Designing a minibinder against a Streptomyces primase/polymerase domain protein

The target is the DNA primase/polymerase bifunctional N-terminal domain-containing protein from Streptomyces.

Target sequence, possibly a single domain: MVGLEWMPPPGTVWAVEAGEYWDAVRVDRSLGLLALKELGDSAGPVIQDPWGKILYFLVPPGSTRDWDVEHTVPCGPSHYVGVPPLEAEEHSLHWVIPPGRGRGCTRPADLRRELLCVIRPRAVVPGGPTGTRAHEGGSLERAH

Starting binder: SVQQYFDMAVGAFAKEIKKRGITDLDEVPDLVEEHQDDFPGFLDEPENKQAVIDAAKEWLAQQ

Predicted starting complex, target first:
Amino acid sequence: MVGLEWMPPPGTVWAVEAGEYWDAVRVDRSLGLLALKELGDSAGPVIQDPWGKILYFLVPPGSTRDWDVEHTVPCGPSHYVGVPPLEAEEHSLHWVIPPGRGRGCTRPADLRRELLCVIRPRAVVPGGPTGTRAHEGGSLERAH
Amino acid sequence: SVQQYFDMAVGAFAKEIKKRGITDLDEVPDLVEEHQDDFPGFLDEPENKQAVIDAAKEWLAQQ
């Protein structure tokens, strides 16, 4: 972790061009936090920008080339991402999940799945007549 | 802080100016507008955008 070429020193924020060490997916903070909750332990490093009210999910370099999730912005080469120092406080650009020991970038397929789930809830729910079984003749006749 | 967003935006444009080999101050506004979306919210404010343009021009003039 120490010695990452793209990590700013304490007290400094850098704009880092995506594409070499990672790509990023930018999403509105409210949607991003929902996706982050669903990812759980599968989430890689995540930056929050309180000014823009956005999250950046770091993903492997090159993985945004064919990215097509609506309401998100793929950040690859020629895009700049603000990178906070590890100790940044929550009132400024900061890490929600810092890069760390053994923690790799979020897998693009996992991120896509969870973002689509929160953007289009019905689009990712397993279909089928037997999926939920909301019927069941045990209708509730009592008023509670 | 505002200062952190300003400094990182100017830094990004200085890097992009070097990368493209830009030497003409009059090219800086279009460059900033081309990449404005990299700094959502911050560069959507006209005063912030103009301040970044002015600072990037000043940086270029000192090269």

All structures and outcomes here come from computation, so they are plausible predictions that no measurement has verified.

1. What does Pro40→Asp do in the binder's third helix, where the proline rests against target Arg26 and Ile54? The variant ranks far worse than the start and cannot be placed reliably on the target. Despite the nearby arginine, this partly nonpolar site may be a poor home for a carboxylate.

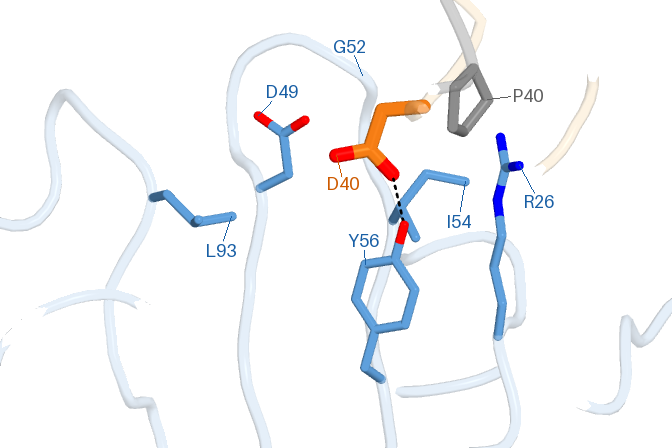
Pro40→Asp near target Arg26 and Ile54, with the old side chain gray, the new one orange and target residues blue. These views use one predicted model apiece and draw its polar contacts as dashes; the text follows the consensus of the predictions, so the two can differ.

2. How do Glu16→Gln, Asp38→Gln and Pro40→Ser fare together? Glu16 hydrogen-bonds to target Tyr80, Asp38 bonds to that residue's backbone and touches target His79, and Pro40 meets target Arg26 and Ile54. The predicted loss is large. No dependable binding arrangement emerges, and the blame cannot be divided among the mutations.

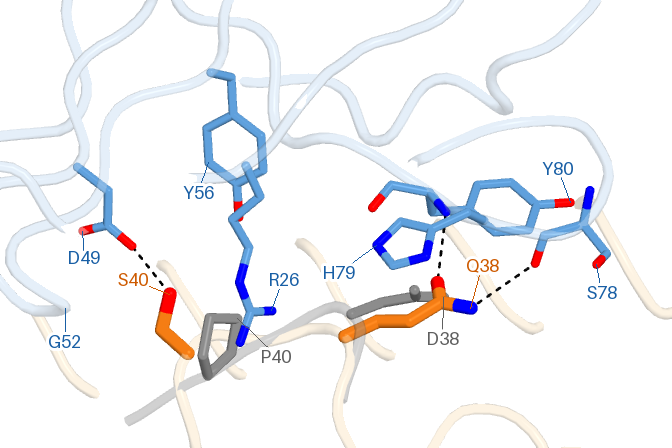
Asp38→Gln and Pro40→Ser, with target Arg26, His79 and Tyr80.

3. What about Tyr5→Met in the first helix, where the tyrosine lies against target Trp51 and hydrogen-bonds to target Asp49? It is predicted to weaken binding greatly. Methionine only grazes Asp49, and binder Met8 loses target Leu93. A flexible chain probably cannot replace the ring's broad packing surface.

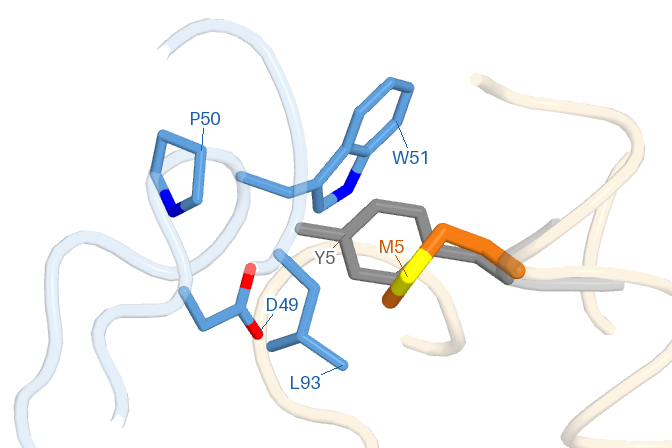
Tyr5→Met, with target Asp49, Trp51 and Leu93.

4. In the second helix, His35 hydrogen-bonds to the backbone of target Ser78, so what follows from His35→Tyr? The variant outperforms the start in silico and becomes the incumbent. Tyr35 settles against target Tyr80, while binder Gln4 gains a hydrogen bond to the backbone of target Gly11 and binder Met8 loses target Leu93. The new packing may be worth more than the old bond.

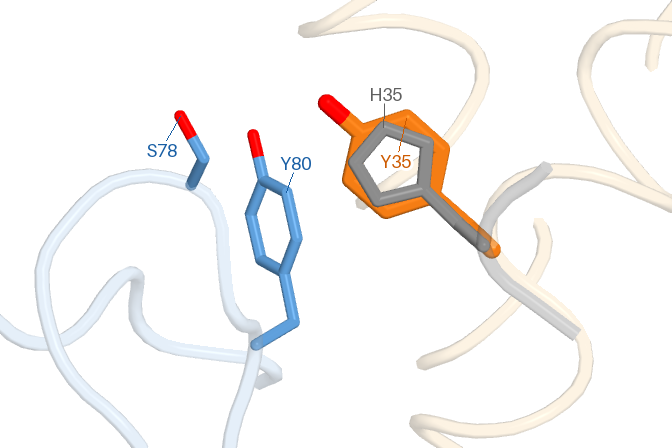
His35→Tyr, with target Ser78 and Tyr80.

5. What happens with Ser1→Thr, Tyr35→Met and Asp38→Ala? Ser1 brushes target Ser92, Tyr35 leans on target Tyr80, and Asp38 engages target His79 and Tyr80. The combination is predicted to be strongly deleterious and yields no reliable placement. Disturbing both partners of Tyr80 is a plausible cause, though neither mutation is isolated here.

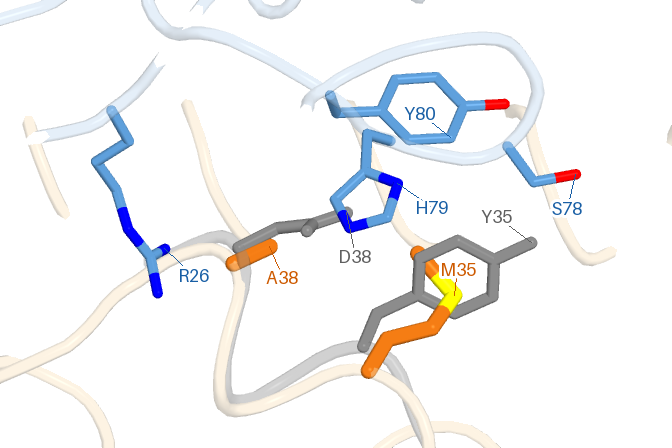
Asp38→Ala and Tyr35→Met, with target His79 and Tyr80.

6. And Tyr35→Phe, Phe42→Met and Asn48→Lys? Tyr35 contacts target Tyr80, while Phe42 lies against target Trp51, which Asn48 scarcely reaches. This variant ranks far worse. Phe35 keeps the Tyr80 contact, but neither Met42 nor Lys48 holds on to the target, and binder Tyr5 stops packing against target Asp49. Losing the ring beside Trp51 may outweigh packing gained by binder Met8 and Phe39.

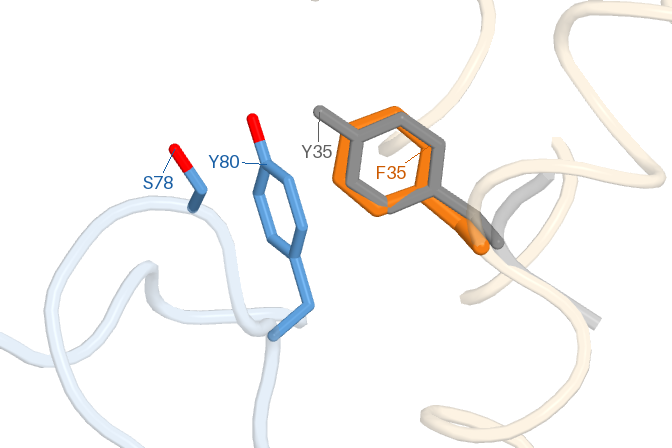
Tyr35→Phe, with target Ser78 and Tyr80.

7. What comes of Ala9→Leu, Ala12→Phe and Asn48→Lys? Ala9 has no lasting target contact, Ala12 touches target Tyr80, and Asn48 grazes target Trp51. The result is a predicted gain, and all three enter the incumbent. Phe12 spans target Ala15 and Tyr80, making it the likeliest contributor, since Leu9 and Lys48 find no regular target partner. Elsewhere, the backbone of binder Ser1 bonds to target Ser92, binder Gln4 shifts its packing from target Val13 to Gly11, and binder Tyr5 exchanges target Asp49 for Leu93.

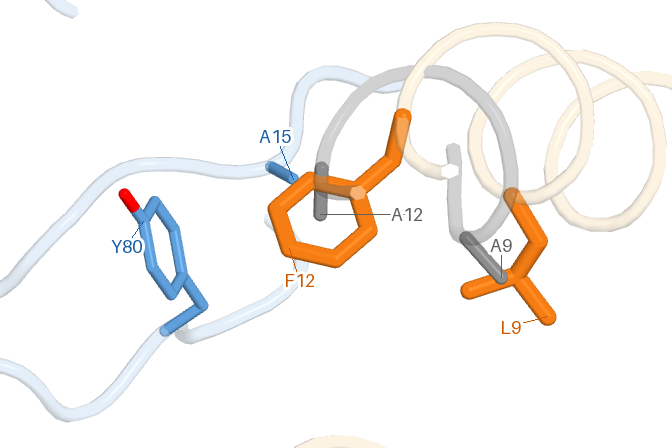
Ala12→Phe and Ala9→Leu, with target Ala15 and Tyr80.

8. Where do Ile17→Met, Tyr35→His and Lys48→Asp lead, when only Tyr35 consistently touches the target, at Tyr80? The variant underperforms in silico. His35 hardly reaches Tyr80, binder Asp38 loses target His79, and the other two positions remain disengaged. This fits the earlier preference for tyrosine over histidine.

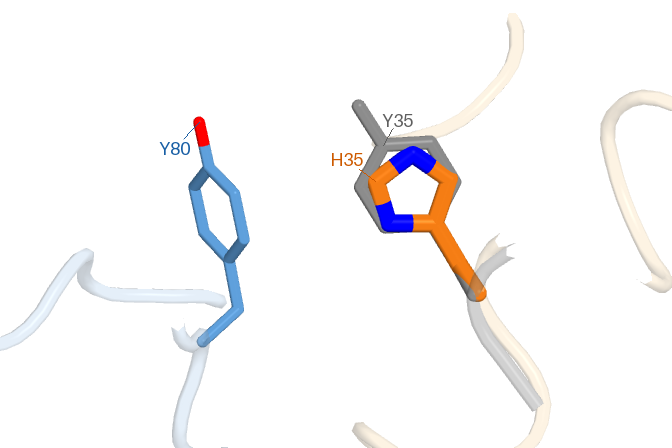
Tyr35→His, with target Tyr80.

9. How about Ser1→His, Gln4→Asp and Tyr35→Met? Ser1 and Gln4 hydrogen-bond to target Ser92 and Gly11 respectively, and Tyr35 meets target Tyr80. A large predicted loss follows. His1 keeps the backbone bond and Met35 the packing, but Asp4 merely brushes target Gly11 and Val13. Its lost hydrogen bond may contribute, although the other mutations could also be costly.

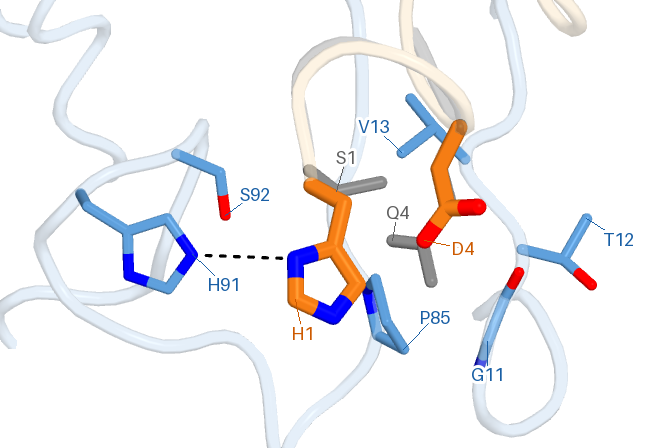
Gln4→Asp and Ser1→His, with target Gly11, Val13 and Ser92.

10. What is the effect of Tyr5→Phe, Asp37→Tyr and Gly41→Ala? Tyr5 lies against target Trp51 and Leu93, Asp37 forms a salt bridge and a backbone hydrogen bond with target Arg26, and Gly41 skims target Asp49, Trp51, Gly52 and Ile54. Binding is predicted to weaken sharply. Phe5 adds target Val13 and Ala41 meets Trp51, but Tyr37 retains only the backbone bond. The missing salt bridge, or crowding at position 41, may be responsible.

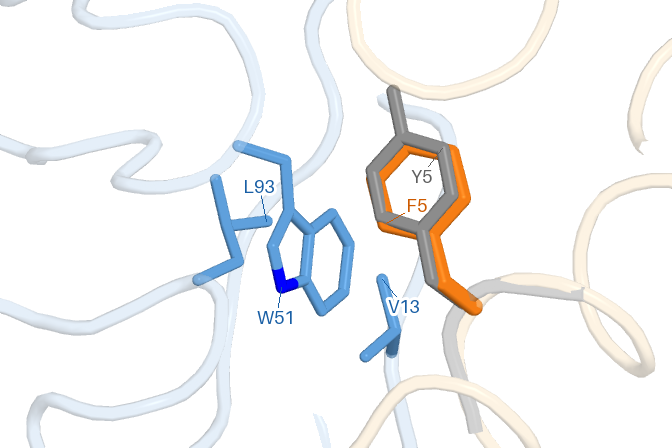
Tyr5→Phe, with target Val13, Trp51 and Leu93.

11. Asp38 sits against target His79 and Tyr80 and hydrogen-bonds to the latter's backbone, so what does Asp38→Trp do? It ranks far worse. Tryptophan covers target Ser78, His79 and Tyr80 without making that bond, and binder Tyr35 and Phe39 both lose Tyr80. Its bulk probably displaces useful neighbours.

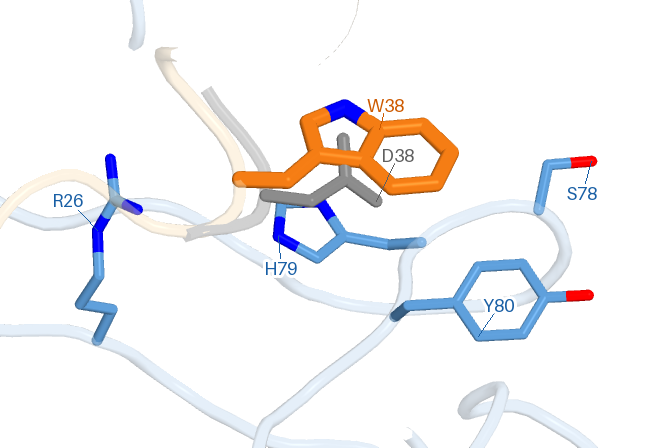
Asp38→Trp, with target Ser78, His79 and Tyr80.

12. How does Ile17→Leu fare, at a first-helix position without persistent target contact? It is predicted to be neutral, and the incumbent stays. Leucine also remains off the interface, presumably serving the fold much as isoleucine does.

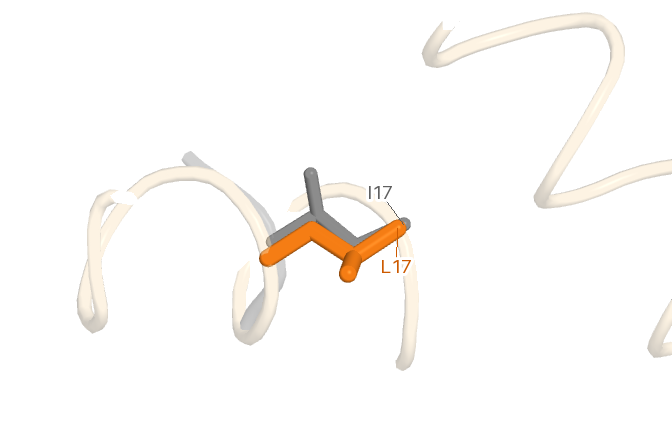
Ile17→Leu, with no target residue near enough to draw.

13. And Asp7→Asn, which removes a charge from another first-helix residue lacking a regular target partner? The ranking is about the same, and the mutation is not kept. Asparagine finds no partner either, suggesting that this charge matters little.

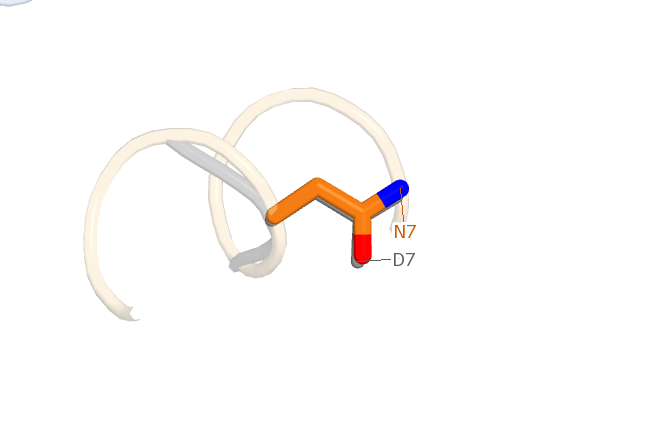
Asp7→Asn, with no target residue close enough to show.

14. What does Pro40→Val bring, where proline touches target Arg26 and Ile54? It is predicted to be beneficial and joins the incumbent. Valine keeps only Arg26, so the contacts do not explain the gain. A small nonpolar residue free of proline's backbone constraint may suit this spot.

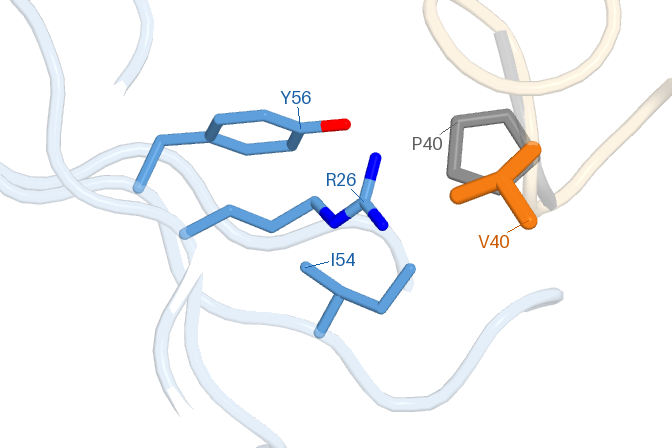
Pro40→Val, with target Arg26, Ile54 and Tyr56.

15. What about Asp38→Ala alone, where aspartate engages target His79 and Tyr80? The variant underperforms badly in silico. Alanine still touches Tyr80 but loses the hydrogen bond and His79. The binder shifts, giving up Ser1's bond to target Ser92 and Gln4's packing against target Gly11, which suggests that Asp38 helps position the whole interface.

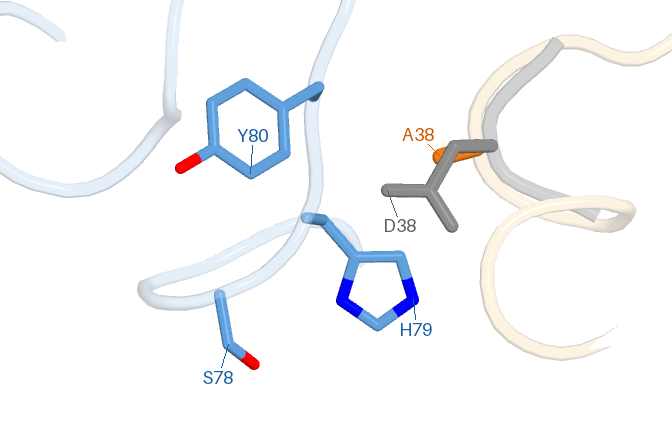
Asp38→Ala, with target Ser78, His79 and Tyr80.

16. What does Ser1→His do by itself, given that serine bonds to target Ser92 through its own backbone? It is predicted to be strongly deleterious, leaving no trustworthy placement. The contacts offer no clear explanation, since histidine keeps that bond in variant 9, but it may have contributed to that variant's loss too.

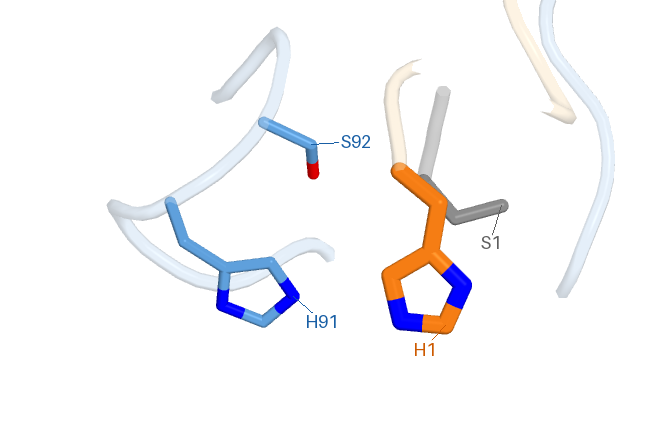
Ser1→His, with target His91 and Ser92.

The best design is variant 14, which carries Ala9→Leu, Ala12→Phe, His35→Tyr, Pro40→Val and Asn48→Lys. It ranks far better than the start, and its interface is predicted with confidence.

Final binder: SVQQYFDMLVGFFAKEIKKRGITDLDEVPDLVEEYQDDFVGFLDEPEKKQAVIDAAKEWLAQQ

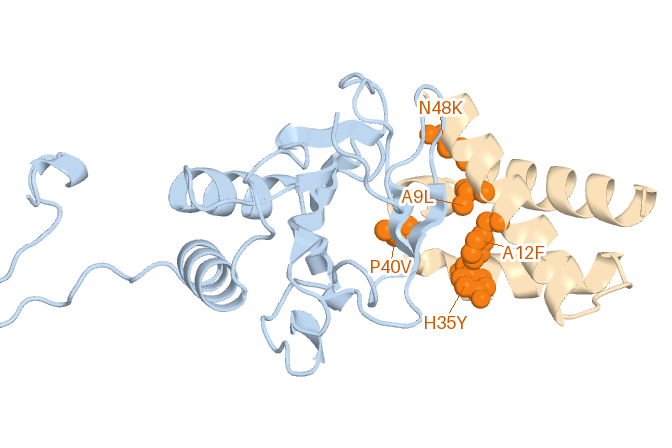
The final complex, with the target pale blue, the binder pale orange and side chains that differ from the start as orange spheres.

What, then, does this target want? The predictions favor aromatic packing around two target residues: Tyr80, met by binder Phe12, Tyr35 and Phe39, and Trp51, met by binder Tyr5 and Phe42 alongside Val2. Binder Met8 adds nonpolar cover over target Val13, Trp14 and Ala15. Single mutations support the tyrosines at 5 and 35, whereas the evidence for Phe12 and Phe42 comes from combinations.

Among the binder's polar residues, the predictions most clearly favor Asp38, bonded to the backbone of target Tyr80, and also Ser1 beside target Ser92. Less directly, they support Asp37 opposite target Arg26 and Gln4 beside target Gly11. Binder position 40 does best with a compact, nonpolar valine, while 7 and 17 tolerate the conservative mutations tried. The clearest things to avoid are aspartate at 40, methionine at 5, histidine at 1, and trading Asp38's hydrogen bond for either a small or a bulky hydrophobic side chain.